The target is the Tse2 ADP-ribosyltransferase toxin domain-containing protein from Polyangiaceae.

Target sequence: MSASSPKMYRAMIPQPSSTSTPLIPAVGTDGNKLGVRVPPHPRADVHPDSSGNVGPIGEGLSVAPSLRKLPQVLVPERLRDKRPGARGSNTLQVFCLGEGAFVRAPVGDSLELFPTSSSHGVIQPIRTTPVEEYQQHLAATQTLWTVDET

Starting binder, a 92-residue minibinder: QSSSRRAALLALYYAIEQDDGSGGSSSSFRRAIRSFLREYLHDYDDDDLDFFSEKSSPATRRAAINELLDALEDLEEEEAARRRRRRRRRRR

Folding the sequences together gives this model.
Amino acid sequence: MSASSPKMYRAMIPQPSSTSTPLIPAVGTDGNKLGVRVPPHPRADVHPDSSGNVGPIGEGLSVAPSLRKLPQVLVPERLRDKRPGARGSNTLQVFCLGEGAFVRAPVGDSLELFPTSSSHGVIQPIRTTPVEEYQQHLAATQTLWTVDET
Amino acid sequence: QSSSRRAALLALYYAIEQDDGSGGSSSSFRRAIRSFLREYLHDYDDDDLDFFSEKSSPATRRAAINELLDALEDLEEEEAARRRRRRRRRRR
């Protein structure tokens, strides 16, 4: 599964009640979680159409091709030796999913990576999808993310 | 002040959303973000903002602003937690 997915990095809050290893990202719509904000949230990440659907239009969950390509403000300061200029909260962990090239490609059956630059992309729905299902598809990747800070 | 920085970023977010912006303003957007980060982060490296290195869509610009606002919120919470811990130590 993950071997066919593009390699993607995201700084996220780890699930706080997890005592097991490895750590997994917290699911939610707050900043730095595995999920997206929707209207009427003042800082929506995606904008459903009048039927409540989202599609492959370049909106989604922000990711980067490598730790060094993550914005310095999101990389925990403790990782400055790996990401010069890191200034992010040390409560974040850098999670990774996938192994393939950072190109437009499926992430499972219902999601896809859509690169927006050489250093940024979004995980978006691969087809027109009710926004609630898109949220569920993102959350379903929770256990596919592994910490990669070494 | 971090509250005025947050308000400025949010105003920029809404300006992009209302304008339905074209790709023609990406350099002025990047300049505004860089100016904000230089003032807030002091001595940041421009190369560390690689996702601004290409002509960006309005959706990409909003995503960048959201990531900055999220980072500010995380840092403010971390600082508040440190202040609570220092106050507790003084009371011992």

Everything below, the structures as well as the verdicts on binding, is computed by a model; none of it has been measured.

The first variant carries D43I, in the loop after the binder's second helix, and A71G, in the middle of its third helix. It is a far better predicted binder than the start and becomes the current lead. D43 makes no steady contact with the target, while I43 packs on target Q72 and R87. At position 71, packing on target V73 shrinks to a light touch on V73 and L74. The likely gain is a greasy side chain covering surface that the charged one left unused, but the two mutations are not tested apart. Nearby, binder D45 now hydrogen-bonds to target Q72, and binder D47 forms a salt bridge with target R83.

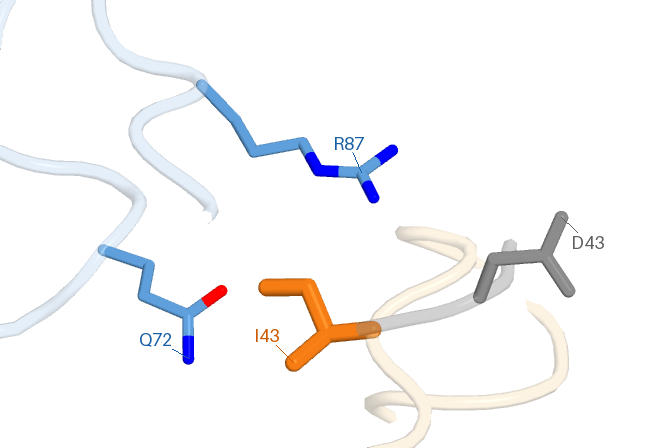
D43I beside target Q72 and R87, with the old side chain in gray, the new one in orange and the target's residues in blue. Throughout, dashed lines are the polar contacts of just the one model drawn; the description keeps to bonds found in a majority of the models.

Next come Y44S, in the same loop, and D74A, on helix 3. The predicted effect is close to nil, and the current lead stays. Neither Y44 nor S44 makes a steady contact. D74 packs on target N32 and hydrogen-bonds to it; A74 only grazes N32, S89 and L92. The D74 contact therefore seems to add little, although new contacts elsewhere, such as the backbone of binder D70 bonding to N32, may compensate.

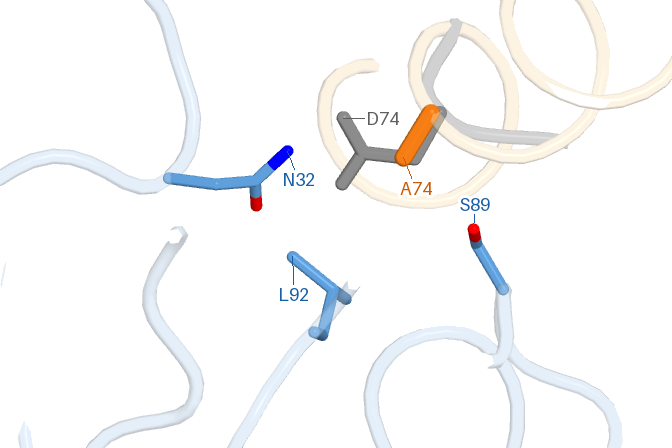
D74A beside target N32, S89 and L92.

I43F and E78V, the latter further along helix 3, are tried together. The pair is expected to hurt binding, so the lead is kept. F43 touches only Q72, and lightly, where I43 packs on both Q72 and R87. V78 brushes S89 and T91, whereas E78 packs on S89 and hydrogen-bonds to the backbone of N90. The bulkier aromatic ring may fit less well in the loop, and valine cannot replace glutamate's hydrogen bond. Which change costs more is unknown.

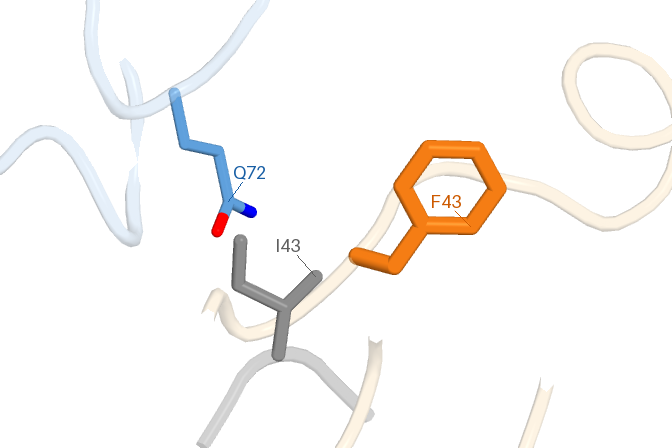
I43F near target Q72, with the old binder laid onto the new pose.

H42L and E73D make a poorer predicted binder, and neither is carried forward. The direct contacts hold up: the backbone at 42 still bonds to target R87, L42 adds packing there, and D73 keeps the salt bridge with target R43. What disappears is nearby, where I43 no longer packs on Q72 or R87 and binder D45 loses its bond to Q72. Perhaps the larger greasy contact at 42 comes at its neighbor's expense.

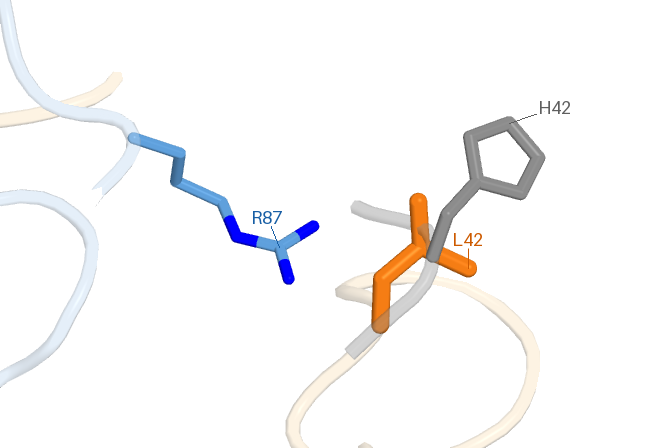
H42L beside target R87.

With L75N and E78N, both on helix 3, the predicted effect is negative and the lead stands. L75 packs on G88 and S89; N75 instead hydrogen-bonds to the backbone of R87. N78 bonds to S89 but gives up the packing there and the bond to the backbone of N90. Two shorter or more polar side chains probably cover less of this stretch, though the pair cannot be split.

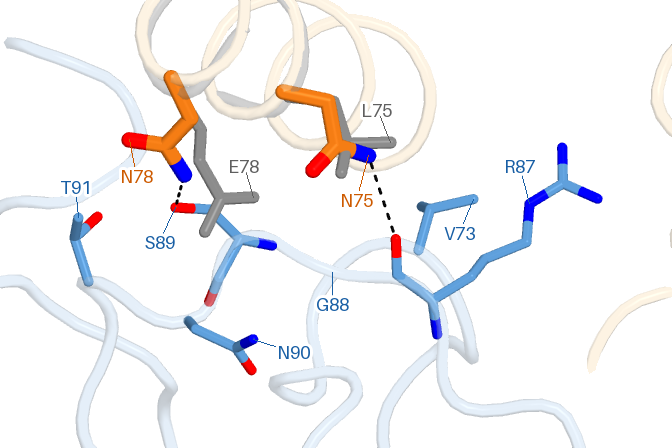
L75N and E78N beside target R87, G88, S89, N90 and T91.

D48Q, in the loop, and A63K, near the start of helix 3, are also expected to hurt. The current lead is unchanged. Q48 still packs on P71 and Q72 and bonds to the backbone of Q72, but without a negative charge it loses the salt bridge with target R83. K63 gains a salt bridge with target D45, a bond to the backbone of G60 and packing on H120. These additions evidently do not make up for the losses, which include I43 packing on R87.

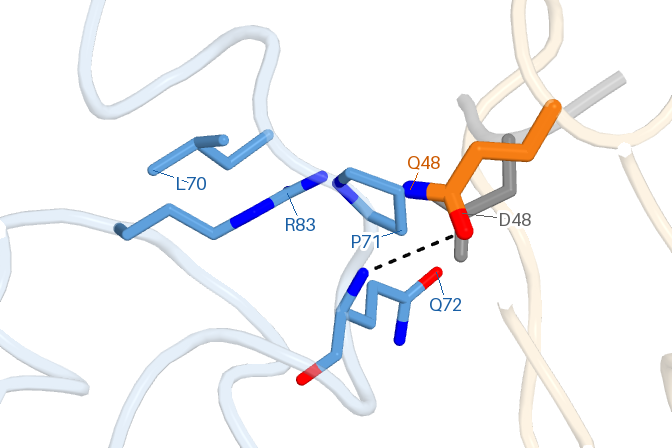
D48Q beside target L70, P71, Q72 and R83.

N66D and L68M sit two residues apart on helix 3. This variant is a far poorer predicted binder, and the lead stays. The model no longer settles on a bound arrangement, so there are no new contacts to read. In the lead, N66 hydrogen-bonds to the backbone of target R43 and L68 lightly touches V73. Target D45 lies close by, so a second negative charge at 66 may be unwelcome, but L68M is not ruled out as the cause.

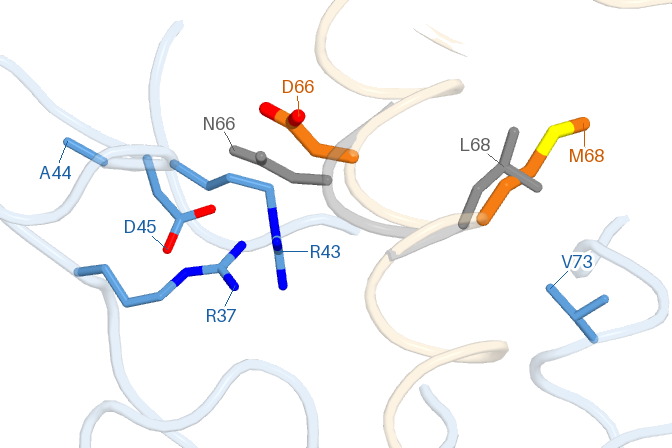
N66D and L68M near target R43, A44, D45 and V73.

I43V and D48L, both in the loop, give a poorer predicted binder and are set aside. V43 keeps its packing on Q72 but loses R87. L48 makes no steady contact, giving up P71, Q72 and the salt bridge with R83. A shorter side chain at one position and an uncharged one at the other plausibly both weaken the loop's hold.

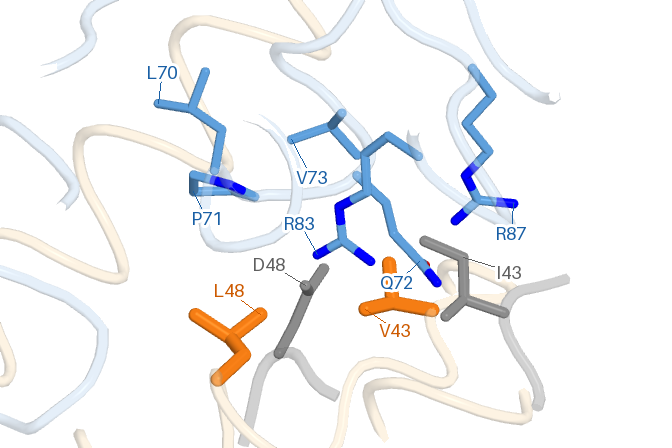
I43V and D48L beside target P71, Q72, R83 and R87.

D48E returns to the same loop position, paired with T60I at the start of helix 3. The prediction is again negative, and D48 and T60 remain in the lead. E48 keeps every contact of D48, including the salt bridge with R83, and I60 still packs on T116. The visible losses are at I43, which leaves Q72 and R87, and at binder D45, which drops its bond to Q72. The direct contacts do not explain the result; the longer acid may shift the loop.

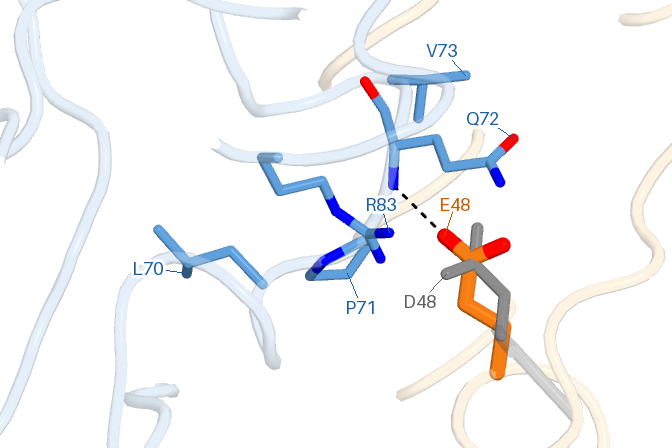
D48E beside target P71, Q72 and R83.

D45N and E73K leave the prediction about level with the current lead, which is kept. N45 still hydrogen-bonds to Q72, so a negative charge seems unnecessary there. K73 loses the salt bridge with target R43, as expected when a positive side chain faces another, yet the overall prediction barely moves. That contact may matter less than it looks.

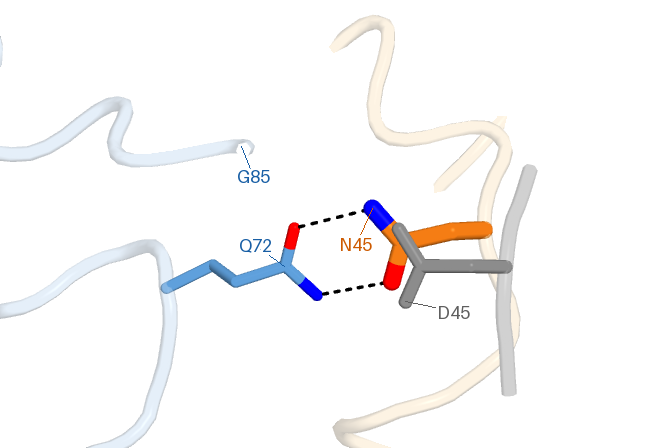
D45N beside target Q72 and G85.

L68I and E78S, both on helix 3, are expected to weaken binding, and the lead does not change. I68 touches V73 as lightly as L68 does. S78 only skims S89 and T91, losing the packing and the bond to the backbone of N90. The short serine probably reaches too little of the target, but I43 also loses its packing on Q72 and R87, so the cause remains shared.

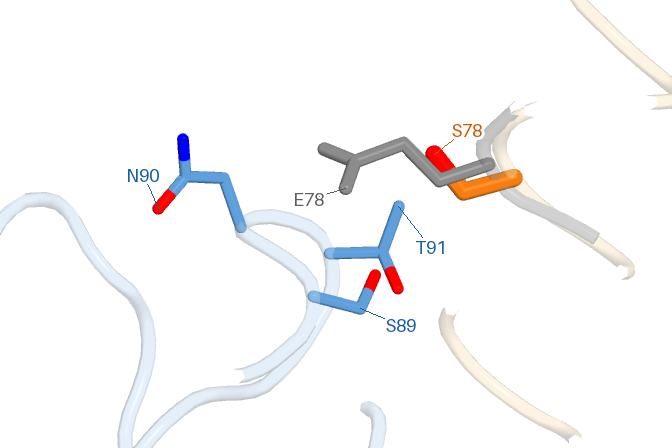
E78S beside target S89, N90 and T91.

D50E and F51P are neighbors in the loop leading to helix 3. Together they make a better predicted binder, and this variant becomes the current lead. D50 has one hydrogen bond to S119; E50 bonds to and packs on S117, S118 and S119. F51 packs on P71, S119 and H120, while P51 merely brushes S117 and S119. The longer acid likely reaches more of the serine stretch, enough to outweigh the lost aromatic packing. Whether the proline helps too is untested.

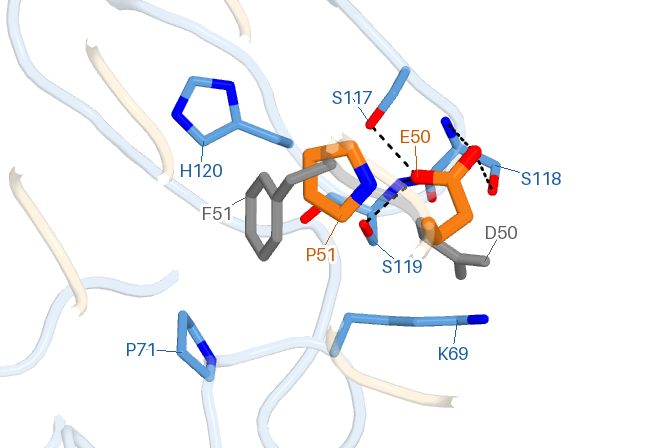
D50E and F51P beside target P71, S117, S118, S119 and H120.

E67D and L69P, on helix 3, are predicted to be far worse, and the lead holds. The model finds no dependable bound arrangement. In the lead, E67 packs on S62, P71 and L74, and L69 packs on R43. Proline commonly breaks a helix, so L69P is a plausible culprit, though E67D changes at the same time.

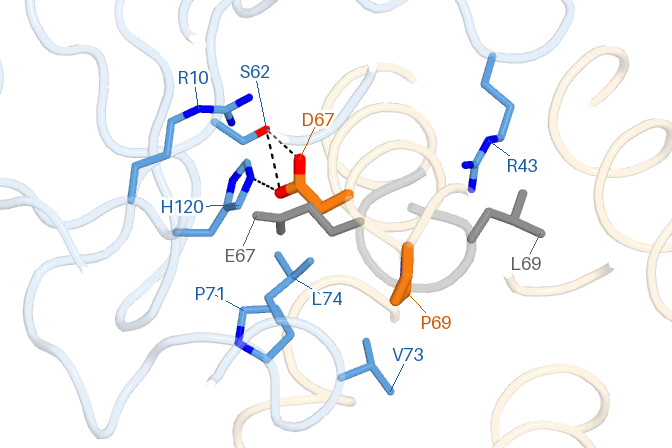
E67D and L69P near target R43, S62, P71 and L74.

G71L and E78Q also have a strongly negative predicted effect, and G71 and E78 stay. Once more no reliable bound arrangement emerges. G71 sits lightly against V73 and L74, so a large leucine may crowd the helix away from the target. E78Q removes a charge, and its share of the damage is unknown.

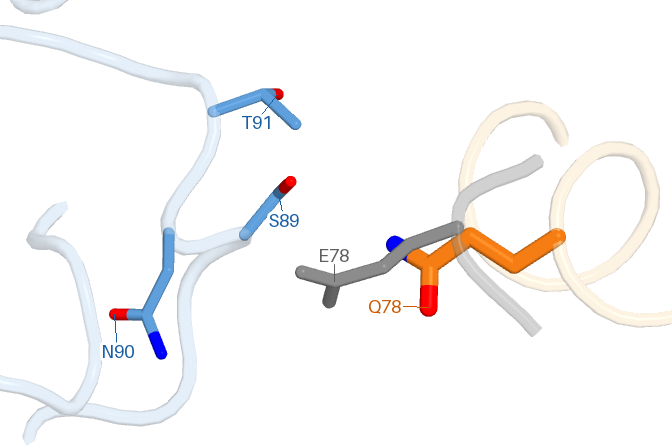
E78Q near target S89, N90 and T91.

D70N and D74A, on helix 3, come out about even with the current lead, which is retained. N70 gives up the salt bridges with target R37 and R43 but still packs on G31, and it hydrogen-bonds to R37 and to the backbone of G31. A74 trades its contacts with N32 for packing on L92. Polar contacts at 70 seem able to stand in for charge.

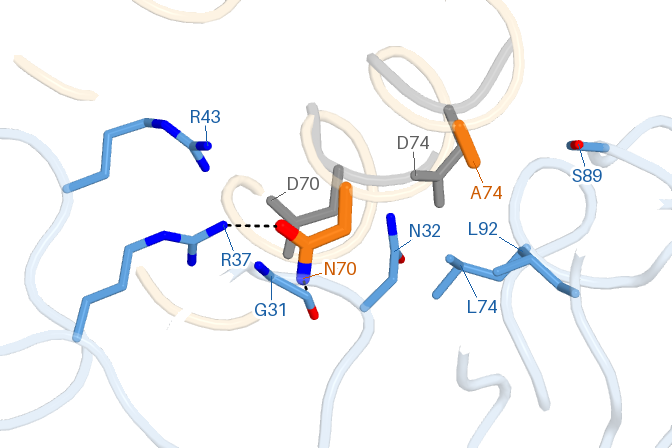
D70N and D74A beside target G31, N32, R37, R43 and L92.

D47E, in the loop, and N66L, on helix 3, barely change the prediction, so the lead remains. E47 keeps the salt bridge with R83 and adds one with R68. L66 loses the hydrogen bonds to R43 but packs on R43 and target D45. An uncharged, greasy side chain is apparently tolerated at 66, unless the gain at 47 is hiding a cost.

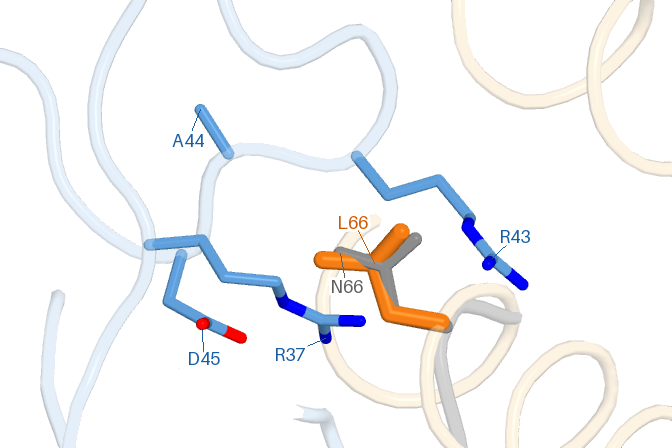
N66L beside target R43, A44 and D45.

E50L and D74P give a poorer predicted binder and are not adopted. L50 hardly meets S119, losing the bonds and packing that E50 makes along S117, S118 and S119. P74 packs on S89 instead of contacting N32. A greasy side chain cannot hydrogen-bond to the serines, which probably hurts, but a proline within helix 3 could also contribute.

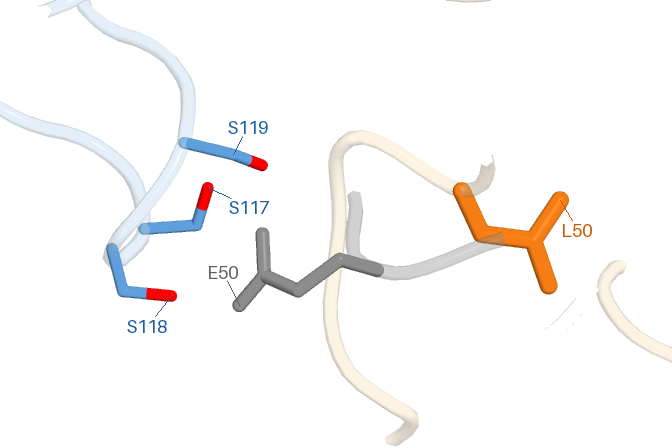
E50L beside target S117, S118 and S119.

The best predicted design overall carries D43I, A71G, D50E and F51P, and is predicted to bind far better than the start.

Final binder: QSSSRRAALLALYYAIEQDDGSGGSSSSFRRAIRSFLREYLHIYDDDDLEPFSEKSSPATRRAAINELLDGLEDLEEEEAARRRRRRRRRRR

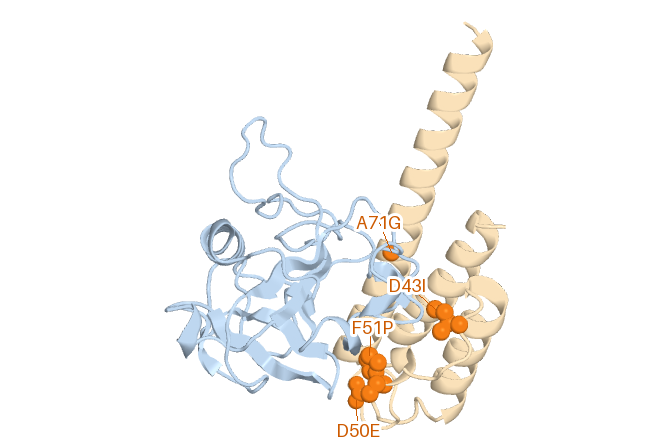
The whole final complex, with the target in pale blue, the binder in pale orange and the side chains that differ from the start as orange spheres.

The predictions favor a binder that grips this target with one loop and one long helix. In the loop, position 43 wants a mid-sized greasy side chain against Q72 and R87: isoleucine appears in the lead, while the valine and phenylalanine variants both fall short, each alongside another mutation. Position 48 is best left as aspartate, since glutamine, leucine and even glutamate all appear in poorer variants. Position 50 favors glutamate, long and polar enough for S117 to S119; leucine is a poor substitute.

On helix 3, E78 deserves to stay, because every variant that replaces it is predicted to be worse, though never as a lone change. L75 suits the G88 and S89 surface, and a small residue looks safest at 71. Adding negative charge at 66 and placing proline within the helix are best avoided, with the caution that these too were tested only in pairs. Positions 44, 45, 47, 70 and 74 look more forgiving: at least one substitution at each leaves the prediction about level. At 73, even losing the salt bridge with R43 goes with little change, so a visible contact is not always one that the prediction depends on.